Side-chain changes in a minibinder for a Pseudomonas GGDEF domain-containing protein

The binder covers a surface of a Pseudomonas GGDEF domain-containing protein that runs along a helix near the N-terminus, across the loop that follows, and onto a second helix. The binder has 68 residues and meets this surface with two helices of its own. All structures and binding outcomes here come from prediction; none has been measured.

Target sequence: MPGVANDVTERQLAAHAAEHMAVTDLLTGVGNRRGLMKRLDQSMRIVESDPGYSCGLVMLDLDRFKQANDTYGHAVGDKVLQHVASLLTELGRQSDYVARLGGDEFVVLLEGTARREGIERVLDRFLQRVNEPIRIESGVEVSIGASLGVAILNRHAQSAEDLLQRADSAMYQAKHSGRNCYRFHNG

Starting binder sequence: DDDDDDDDDDESEEERFIRRNRDQFNRIFDQMIREYEAENGPDDEAEEILRRIFPKYQKAAFEARRSQ

Predicted complex (target, then binder):
């Protein structure tokens, strides 16, 4: 029978699990919007205290994801999202942060003193990898692209929401300039 | 044994979601254990206890998926 120690451990595990769910996208295992905003607040405080510190905030959505869902069903779409999340995590460093905001939208925070050229190398590799056909366990192969927008977090950033809006604007430009590419907000 | 034919052939949407994402849920389970023990030290009973409460997480993930 459970004792007092088991009841305390279960309550602590339930609280830990609730905290995990509050900041995690359970389909993909990366962060959710709440986790992203928490991490951005932390990064903004670092930027305020260290003039040489900057981050690249990357917002992206997947080209033709709705078509993949419509053609192959949501189970395949879920596998595509899990694959993309794994790619983003693999291509980033331990200090980087990946989140999914919902649907096919992801955000990556490339932490540290990331220069434009370094960000471009990561994004070029991501585009190369995401353009490879994705093999689903059923034998189905799915092809997608991604449209990405980049905004730089430095000491001039006004808020996390403003930074996200800038990245979103750049992503919109990528989508409407031909998709499967990236754009930087405002250079 | 005369099965209720509805059970296996009429898998619920939630059951299907959980089964199709078994590997991801296993990874989340393991990550939760690692994070818990990193904060609280090794706990021989944590895995068994998390296994009892983890279905609530799987259900919550299913419900969040449907709401989006």
């Amino acid at each position: 029978m459970p004792g007092v120690a088991n009841d305390v451990t279960e309550r602590q595990l339930a609280a830990h699990a609730a905290e995990h769910m509050a900041v995690t996208d359970l389909l993909t295992g990366v962060g959710n919007r709440r986790g992203l905003m928490k991490r951005l607040d932390q990064s903004m405080r670092i930027v305020e205290s260290d003039p040489g510190y900057s981050c690249g905030l990357v917002m992206l959505d997947l080209d033709r994801f709705k078509q993949a869902n419509d053609t192959y069903g949501h189970a395949v779409g879920d596998k595509v999202l899990q694959h993309v999340a794994s790619l983003l995590t693999e291509l980033g460093r331990q200090s980087d942060y990946v989140a999914r905001l919902g649907g096919d939208e992801f955000v990556v925070l490339l932490e540290g003193t990331a220069r434009r050229e370094g960000i471009e190398r990561v994004l070029d590799r991501f585009l190369q990898r995401v353009n490879e056909p994705i093999r689903i366990e059923s034998g189905v192969e799915v092809s997608i692209g991604a449209s990405l927008g980049v905004a730089i977090l430095n000491r001039h950033a006004q808020s996390a929401e403003d930074l996200l809006q800038r990245a979103d604007s750049a992503m919109y430009q990528a989508k409407h300039s031909g998709r499967n590419c990236y754009r930087f907000h405002n250079g | 044994d005369d099965d209720d034919d509805d059970d296996d052939d009429d898998e619920s949407e939630e059951e299907r979601f959980i089964r199709r994402n078994r590997d991801q849920f296993n990874r989340i389970f393991d990550q939760m254990i690692r994070e818990y023990e990193a904060e609280n030290g090794p706990d021989d009973e944590a895995e068994e206890i998390l296994r009892r409460i983890f279905p609530k997480y799987q259900k919550a993930a299913f419900e969040a998926r449907r709401s989006q």

Changes always refer to the binder. Each variant is made from, and compared with, the baseline, the best design up to that point.

R65L replaces an arginine in the binder's second helix that forms a salt bridge with target Asp78 and a hydrogen bond to His74. Against the target, the variant is predicted to perform on par with the baseline, and it is not kept. Leucine only grazes target Leu26 and Leu27, so the polar pairing appears dispensable here.

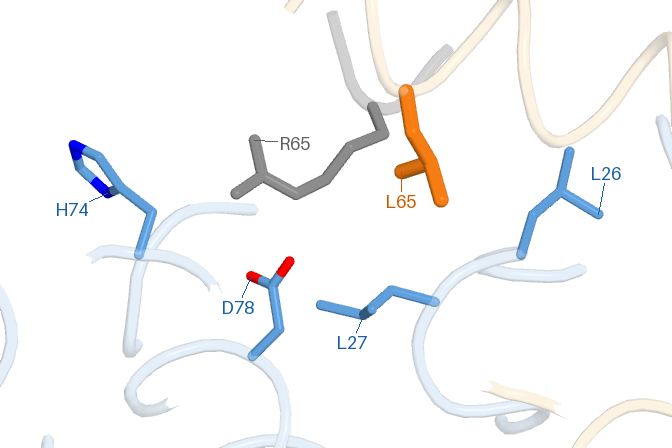
R65L near target Leu26, Leu27, His74 and Asp78, with the old side chain gray, the new one orange and target residues blue. In every panel, a dashed line is a polar contact in that particular model; the description keeps to bonds found in a majority of the models.

F17E, M32D and L50Y come together. Binder Met32 rests on target Ala17 and His20, while Phe17 brushes target Leu27 and Asp78, and Leu50 brushes target Leu13. The set likely disfavors complex formation strongly and is discarded. No reliable bound structure emerges. Burying a charge in place of methionine is a plausible cause, though no change is isolated.

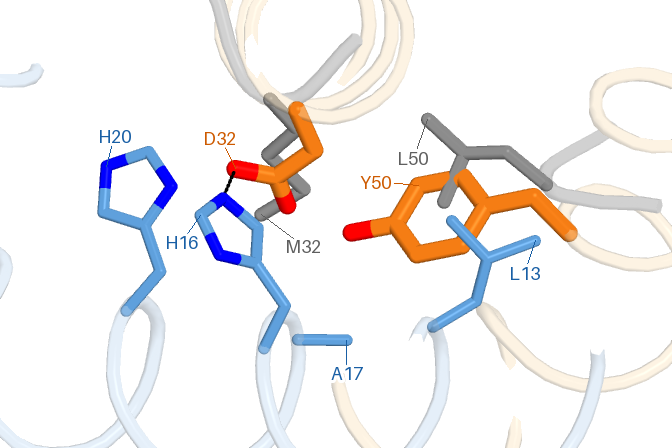
M32D and L50Y with target Leu13, His16, Ala17 and His20.

Q24V alters a first-helix glutamine that lies against target Leu27 and Thr28 and hydrogen-bonds to the Thr28 backbone. With this change, predicted binding goes up, and the variant becomes the baseline. Valine sits against target Thr28 and Gln82, while binder Ile28 reaches target Thr24 and binder Gln31 settles against target His20. A compact nonpolar side chain may let the helix seat more closely.

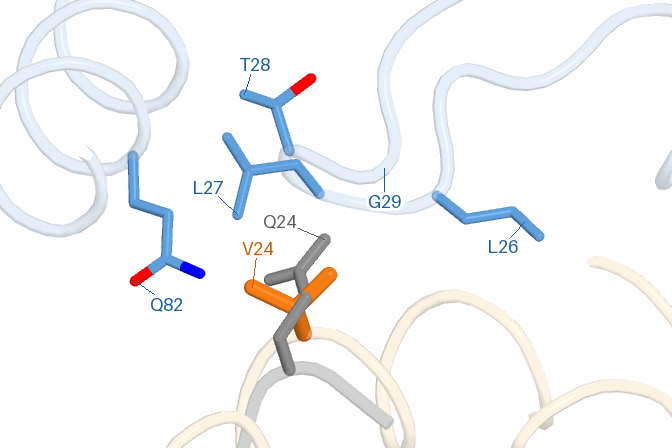
Q24V with target Leu26, Leu27, Thr28, Gly29 and Gln82.

F25Y adds a hydroxyl to a first-helix ring that has no persistent target contact. In the prediction, the variant performs on par with the baseline, which stands. Tyrosine hydrogen-bonds to the backbone of target Leu26, a gain perhaps offset by the cost of removing water from both partners.

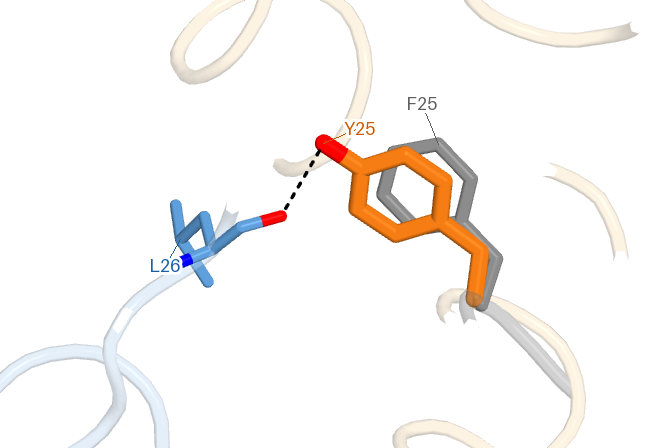
F25Y beside target Leu26.

Q31N shortens a first-helix side chain that lies against target His20 and hydrogen-bonds to it. The change likely favors complex formation and is carried forward. Asparagine only skims target His20 and Gly29, and binder Arg27 now meets Gly29. The contacts do not clearly explain the gain.

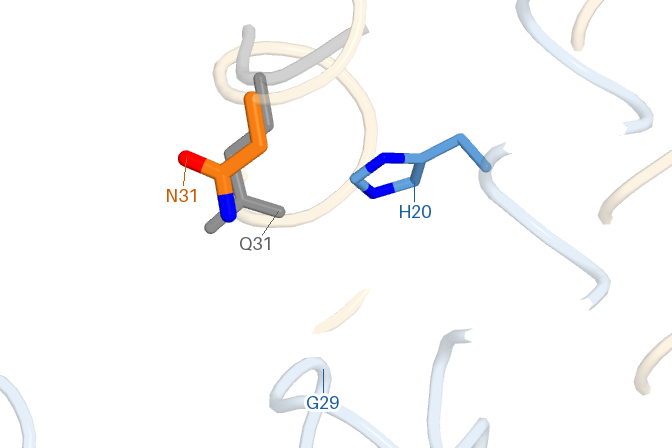
Q31N with target His20 and Gly29.

N21R, A64P and R65L alter a hydrogen-bond partner of target Gln82, an alanine lightly touching target Leu26, and the salt bridge to target Asp78, respectively. Predicted binding drops sharply, and the baseline is retained. The complex cannot be modelled with confidence. Since R65L was tolerated earlier, suspicion falls on the helix-breaking proline or the long arginine at position 21.

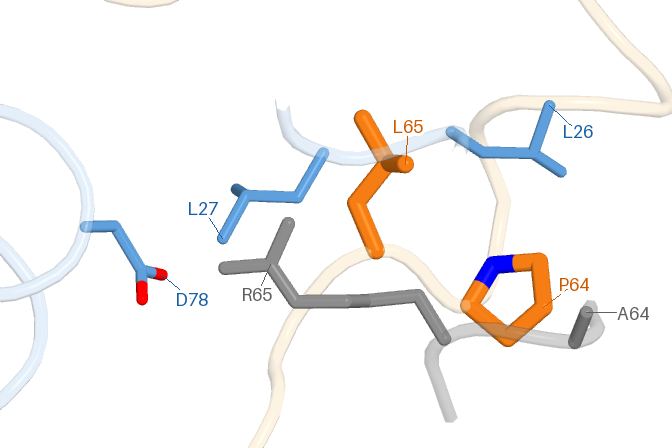
R65L and A64P with target Leu26, Leu27 and Asp78.

A46Y, I49Y and R52K lie along the second helix. Ala46 grazes target Leu13, Ile49 covers target Thr9, Glu10 and Leu13, and Arg52 pairs with target Glu10. The variant is predicted to perform worse than the baseline and is set aside. Tyr46 meets target Leu13 and His16, Tyr49 meets target Glu10, Leu13 and Ala14, and Lys52 loses the salt bridge. Several first-helix contacts also vanish, suggesting that the bulky rings may displace the binder.

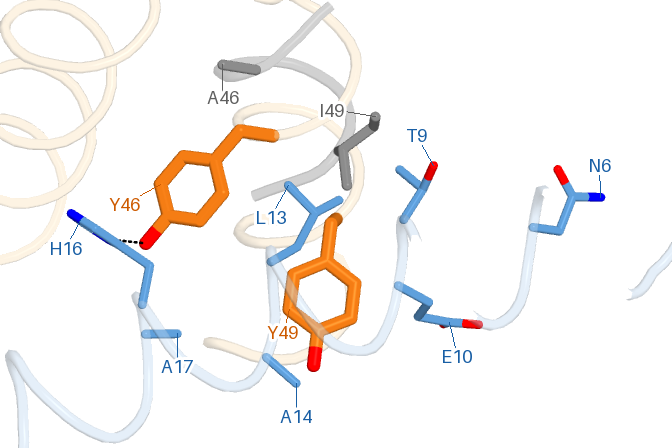
I49Y and A46Y along the target helix, including Glu10, Leu13, Ala14 and His16.

I28V, A46E and A61H change an isoleucine resting on target Thr24 and Gly29, the alanine near target Leu13, and an alanine against target Leu26. Together they likely disfavor complex formation severely, and the variant is dropped. No dependable binding arrangement is found, and this result alone cannot assign the cause.

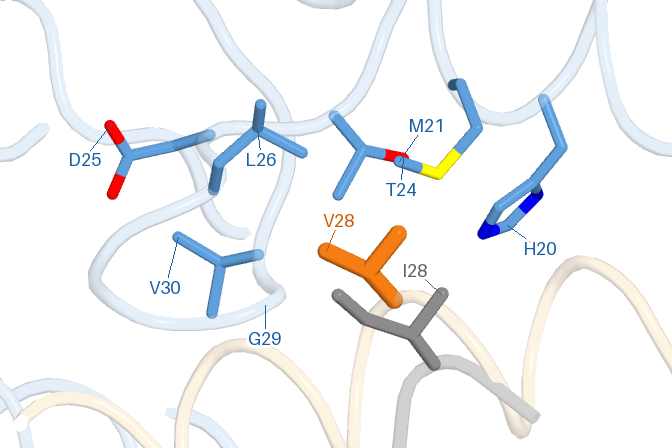
I28V laid onto the earlier design's pose, near target Met21, Thr24, Leu26 and Gly29.

F25H, I28V and A61H combine the same changes at the target loop with replacement of Phe25, which has no lasting contact. Predicted binding goes up, and all three enter the baseline. His25 rests on target Leu26, Val28 on target Thr24 and Leu26, and His61 on target Leu26 and Leu27. Enclosing Leu26 from both binder helices probably helps, although the credit belongs to the set.

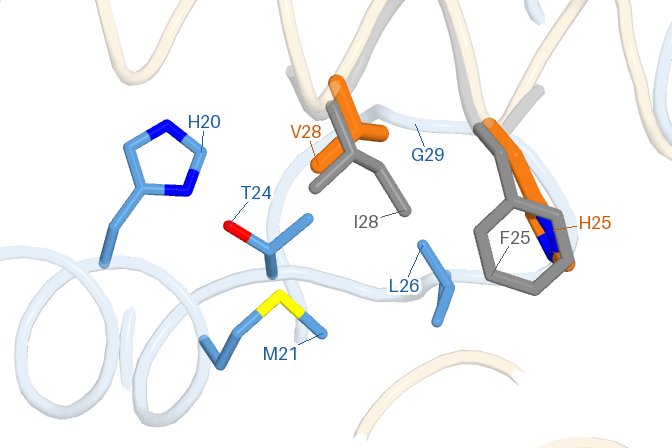
I28V and F25H with target His20, Met21, Thr24, Leu26 and Gly29.

D8P, Q58V and A60Q affect the binder's acidic tail and second helix, where only Gln58 makes even a faint contact, with target Leu26. The variant is expected to perform on par with the baseline and is not adopted. Val58 is equally peripheral and the other two remain off the target, which may explain the indifference.

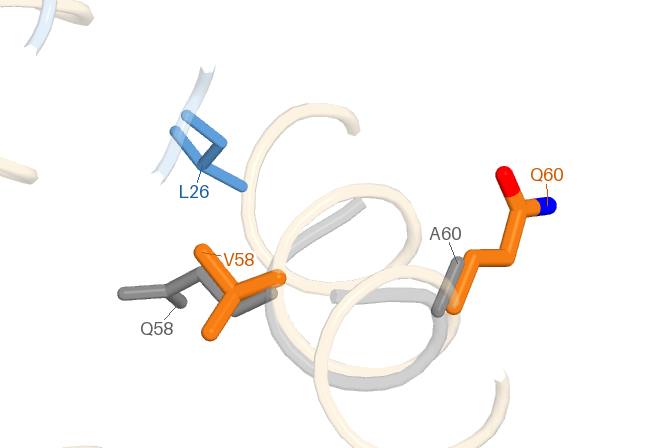
Q58V and A60Q near target Leu26.

A46E, on its own, replaces the alanine at the edge of target Leu13. It likely disfavors complex formation strongly, so alanine stays. No credible complex is obtained. A larger, charged side chain probably fits poorly beside this leucine, which could also account for the loss when A46E accompanied I28V and A61H.

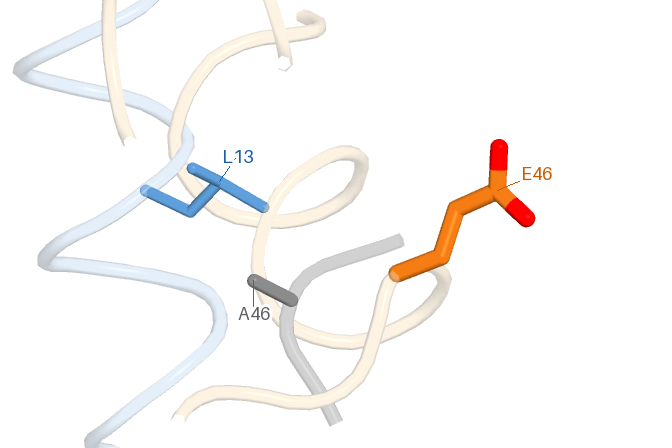
A46E laid onto the earlier design's pose beside target Leu13.

E35G, Y36F and R65V alter a glutamate brushing target His16 and His20, a tyrosine covering target Gln12, Leu13 and His16, and the partner of target Asp78. Predicted binding goes down, and none is kept. Phe36 retains Leu13 and His16 but loses Gln12, while Gly35 and Val65 make only glancing contacts. These losses may add up, and glycine may also loosen the helix.

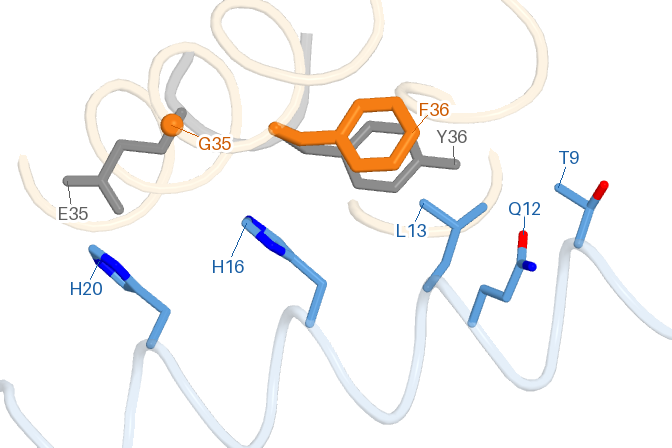
Y36F and E35G with target Gln12, Leu13, His16 and His20.

Y57L removes a second-helix ring that lies on target Ala17 and Met21 and hydrogen-bonds to the Ala18 backbone. The variant is predicted to perform worse than the baseline, so tyrosine remains. Leucine keeps both nonpolar contacts but cannot form the hydrogen bond, suggesting that the hydroxyl, the ring's reach, or both matter.

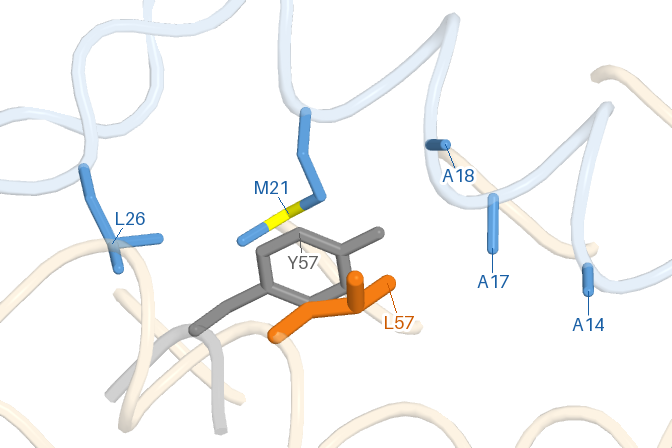
Y57L with target Ala14, Ala17, Ala18, Met21 and Leu26.

F17Y, D30N and P42L change two first-helix residues and a loop proline, none in sustained contact with the target. The combination likely favors complex formation and becomes the baseline. The new residues also stay off the target, while binder Val28 gains target Met21, and binder Ala46 and Leu50 close onto target Leu13. Other contacts are lost, so the cause is unclear and may lie in the binder's own shape.

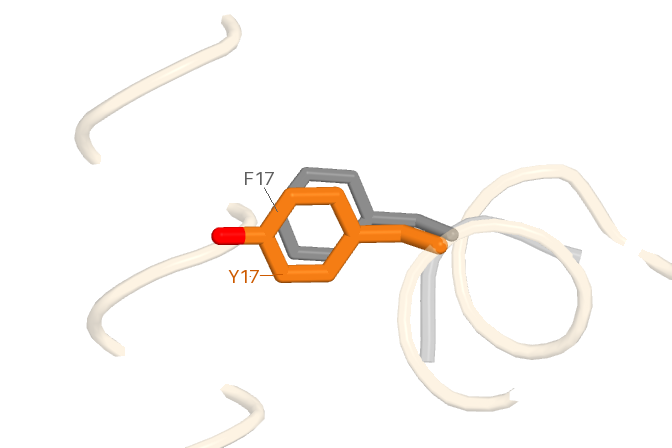
F17Y, with no target residue close enough to be drawn.

V24Y, R27N and M32S replace the valine against target Thr28 and Gln82, an arginine skimming target Thr28, and the methionine spanning target Ala17, His20 and Met21. Predicted binding falls steeply, and the changes are discarded. The binder finds no well-defined position. Tyrosine may crowd the loop and serine may leave a cavity, but their effects cannot be separated.

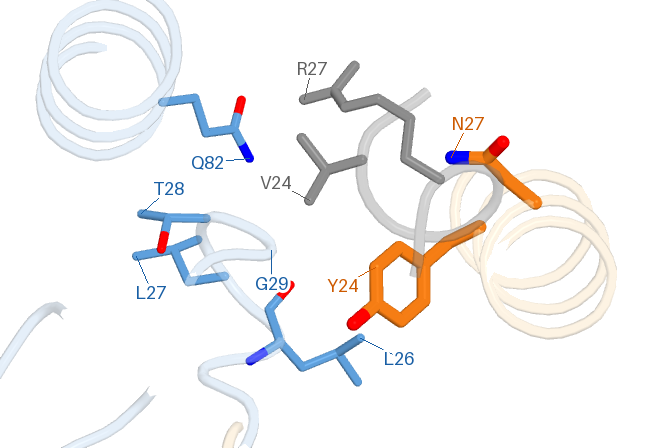
V24Y and R27N laid onto the earlier design's pose, near target Leu27, Thr28, Gly29 and Gln82.

R20F, E39K and A46L alter an arginine with a backbone hydrogen bond to target Lys79, a glutamate grazing target His16, and the alanine now resting on target Leu13. The variant is predicted to perform far worse than the baseline and is not retained. Its bound structure is uncertain. Every enlargement tried at position 46 accompanies a loss, consistent with limited room, though the other changes may contribute.

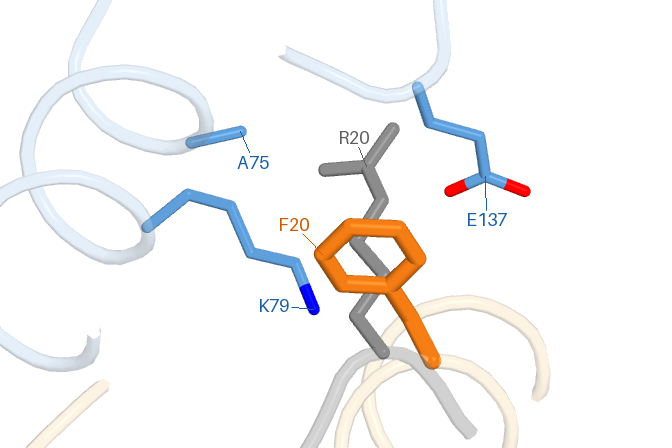
R20F laid onto the earlier design's pose, near target Ala75, Lys79 and Glu137.

H25P, M32Q and Y36F change the histidine on target Leu26, the methionine on target Ala17, His20 and Met21, and the tyrosine on target Leu13 and His16. They likely disfavor complex formation strongly, and the baseline is unchanged. No trustworthy complex results. Proline may disrupt the first helix, and glutamine puts a polar group into a largely nonpolar contact.

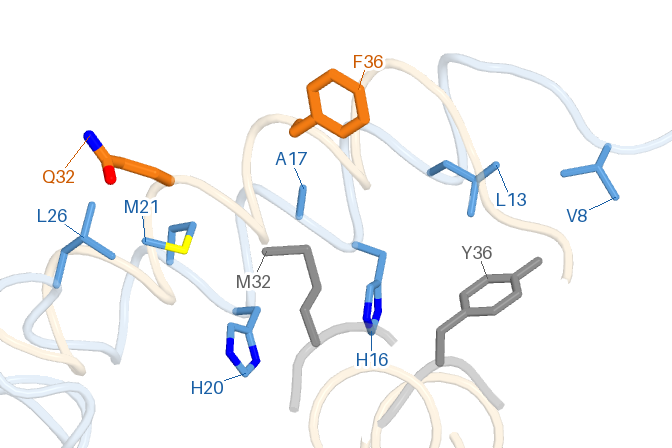
H25P's companions M32Q and Y36F laid onto the earlier design's pose, near target Leu13, His16, Ala17, His20 and Met21.

The best design overall carries F17Y, Q24V, F25H, I28V, D30N, Q31N, P42L and A61H. It is predicted to bind far better than the starting binder, with a confidently modelled interface.

Final binder sequence: DDDDDDDDDDESEEERYIRRNRDVHNRVFNNMIREYEAENGLDDEAEEILRRIFPKYQKAHFEARRSQ

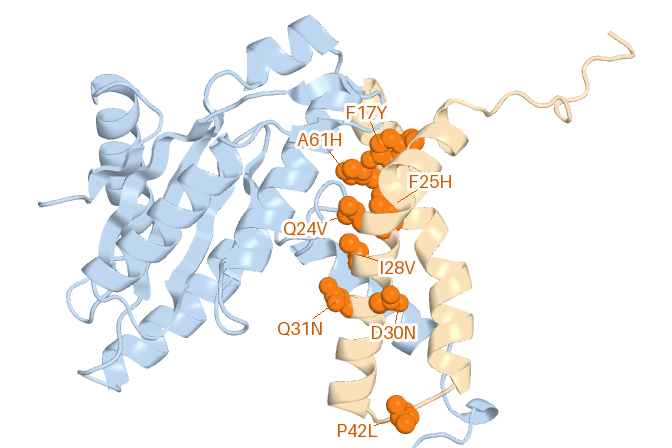
The final complex, with the target pale blue, the binder pale orange and side chains that differ from the start as orange spheres.

The predictions favor close, mostly nonpolar coverage of target Leu13, Ala14, Ala17, Met21 and Leu26. Along the target helix, this comes from binder Met32, Tyr36, Ala46, Ile49, Leu50, Ile53 and Phe54, together with Tyr57, which adds a hydrogen bond to the target backbone. At the target loop, they favor a compact valine at binder position 24 and the combination of His25, Val28 and His61 around Leu26. Asparagine is preferred to glutamine at binder position 31, and the salt bridge from binder Arg65 appears optional. They argue against glutamate at position 46 and leucine at position 57. More tentatively, since these changes came only in combination, they discourage other large residues at position 46, polar replacements for Met32, and proline or glycine within the helices.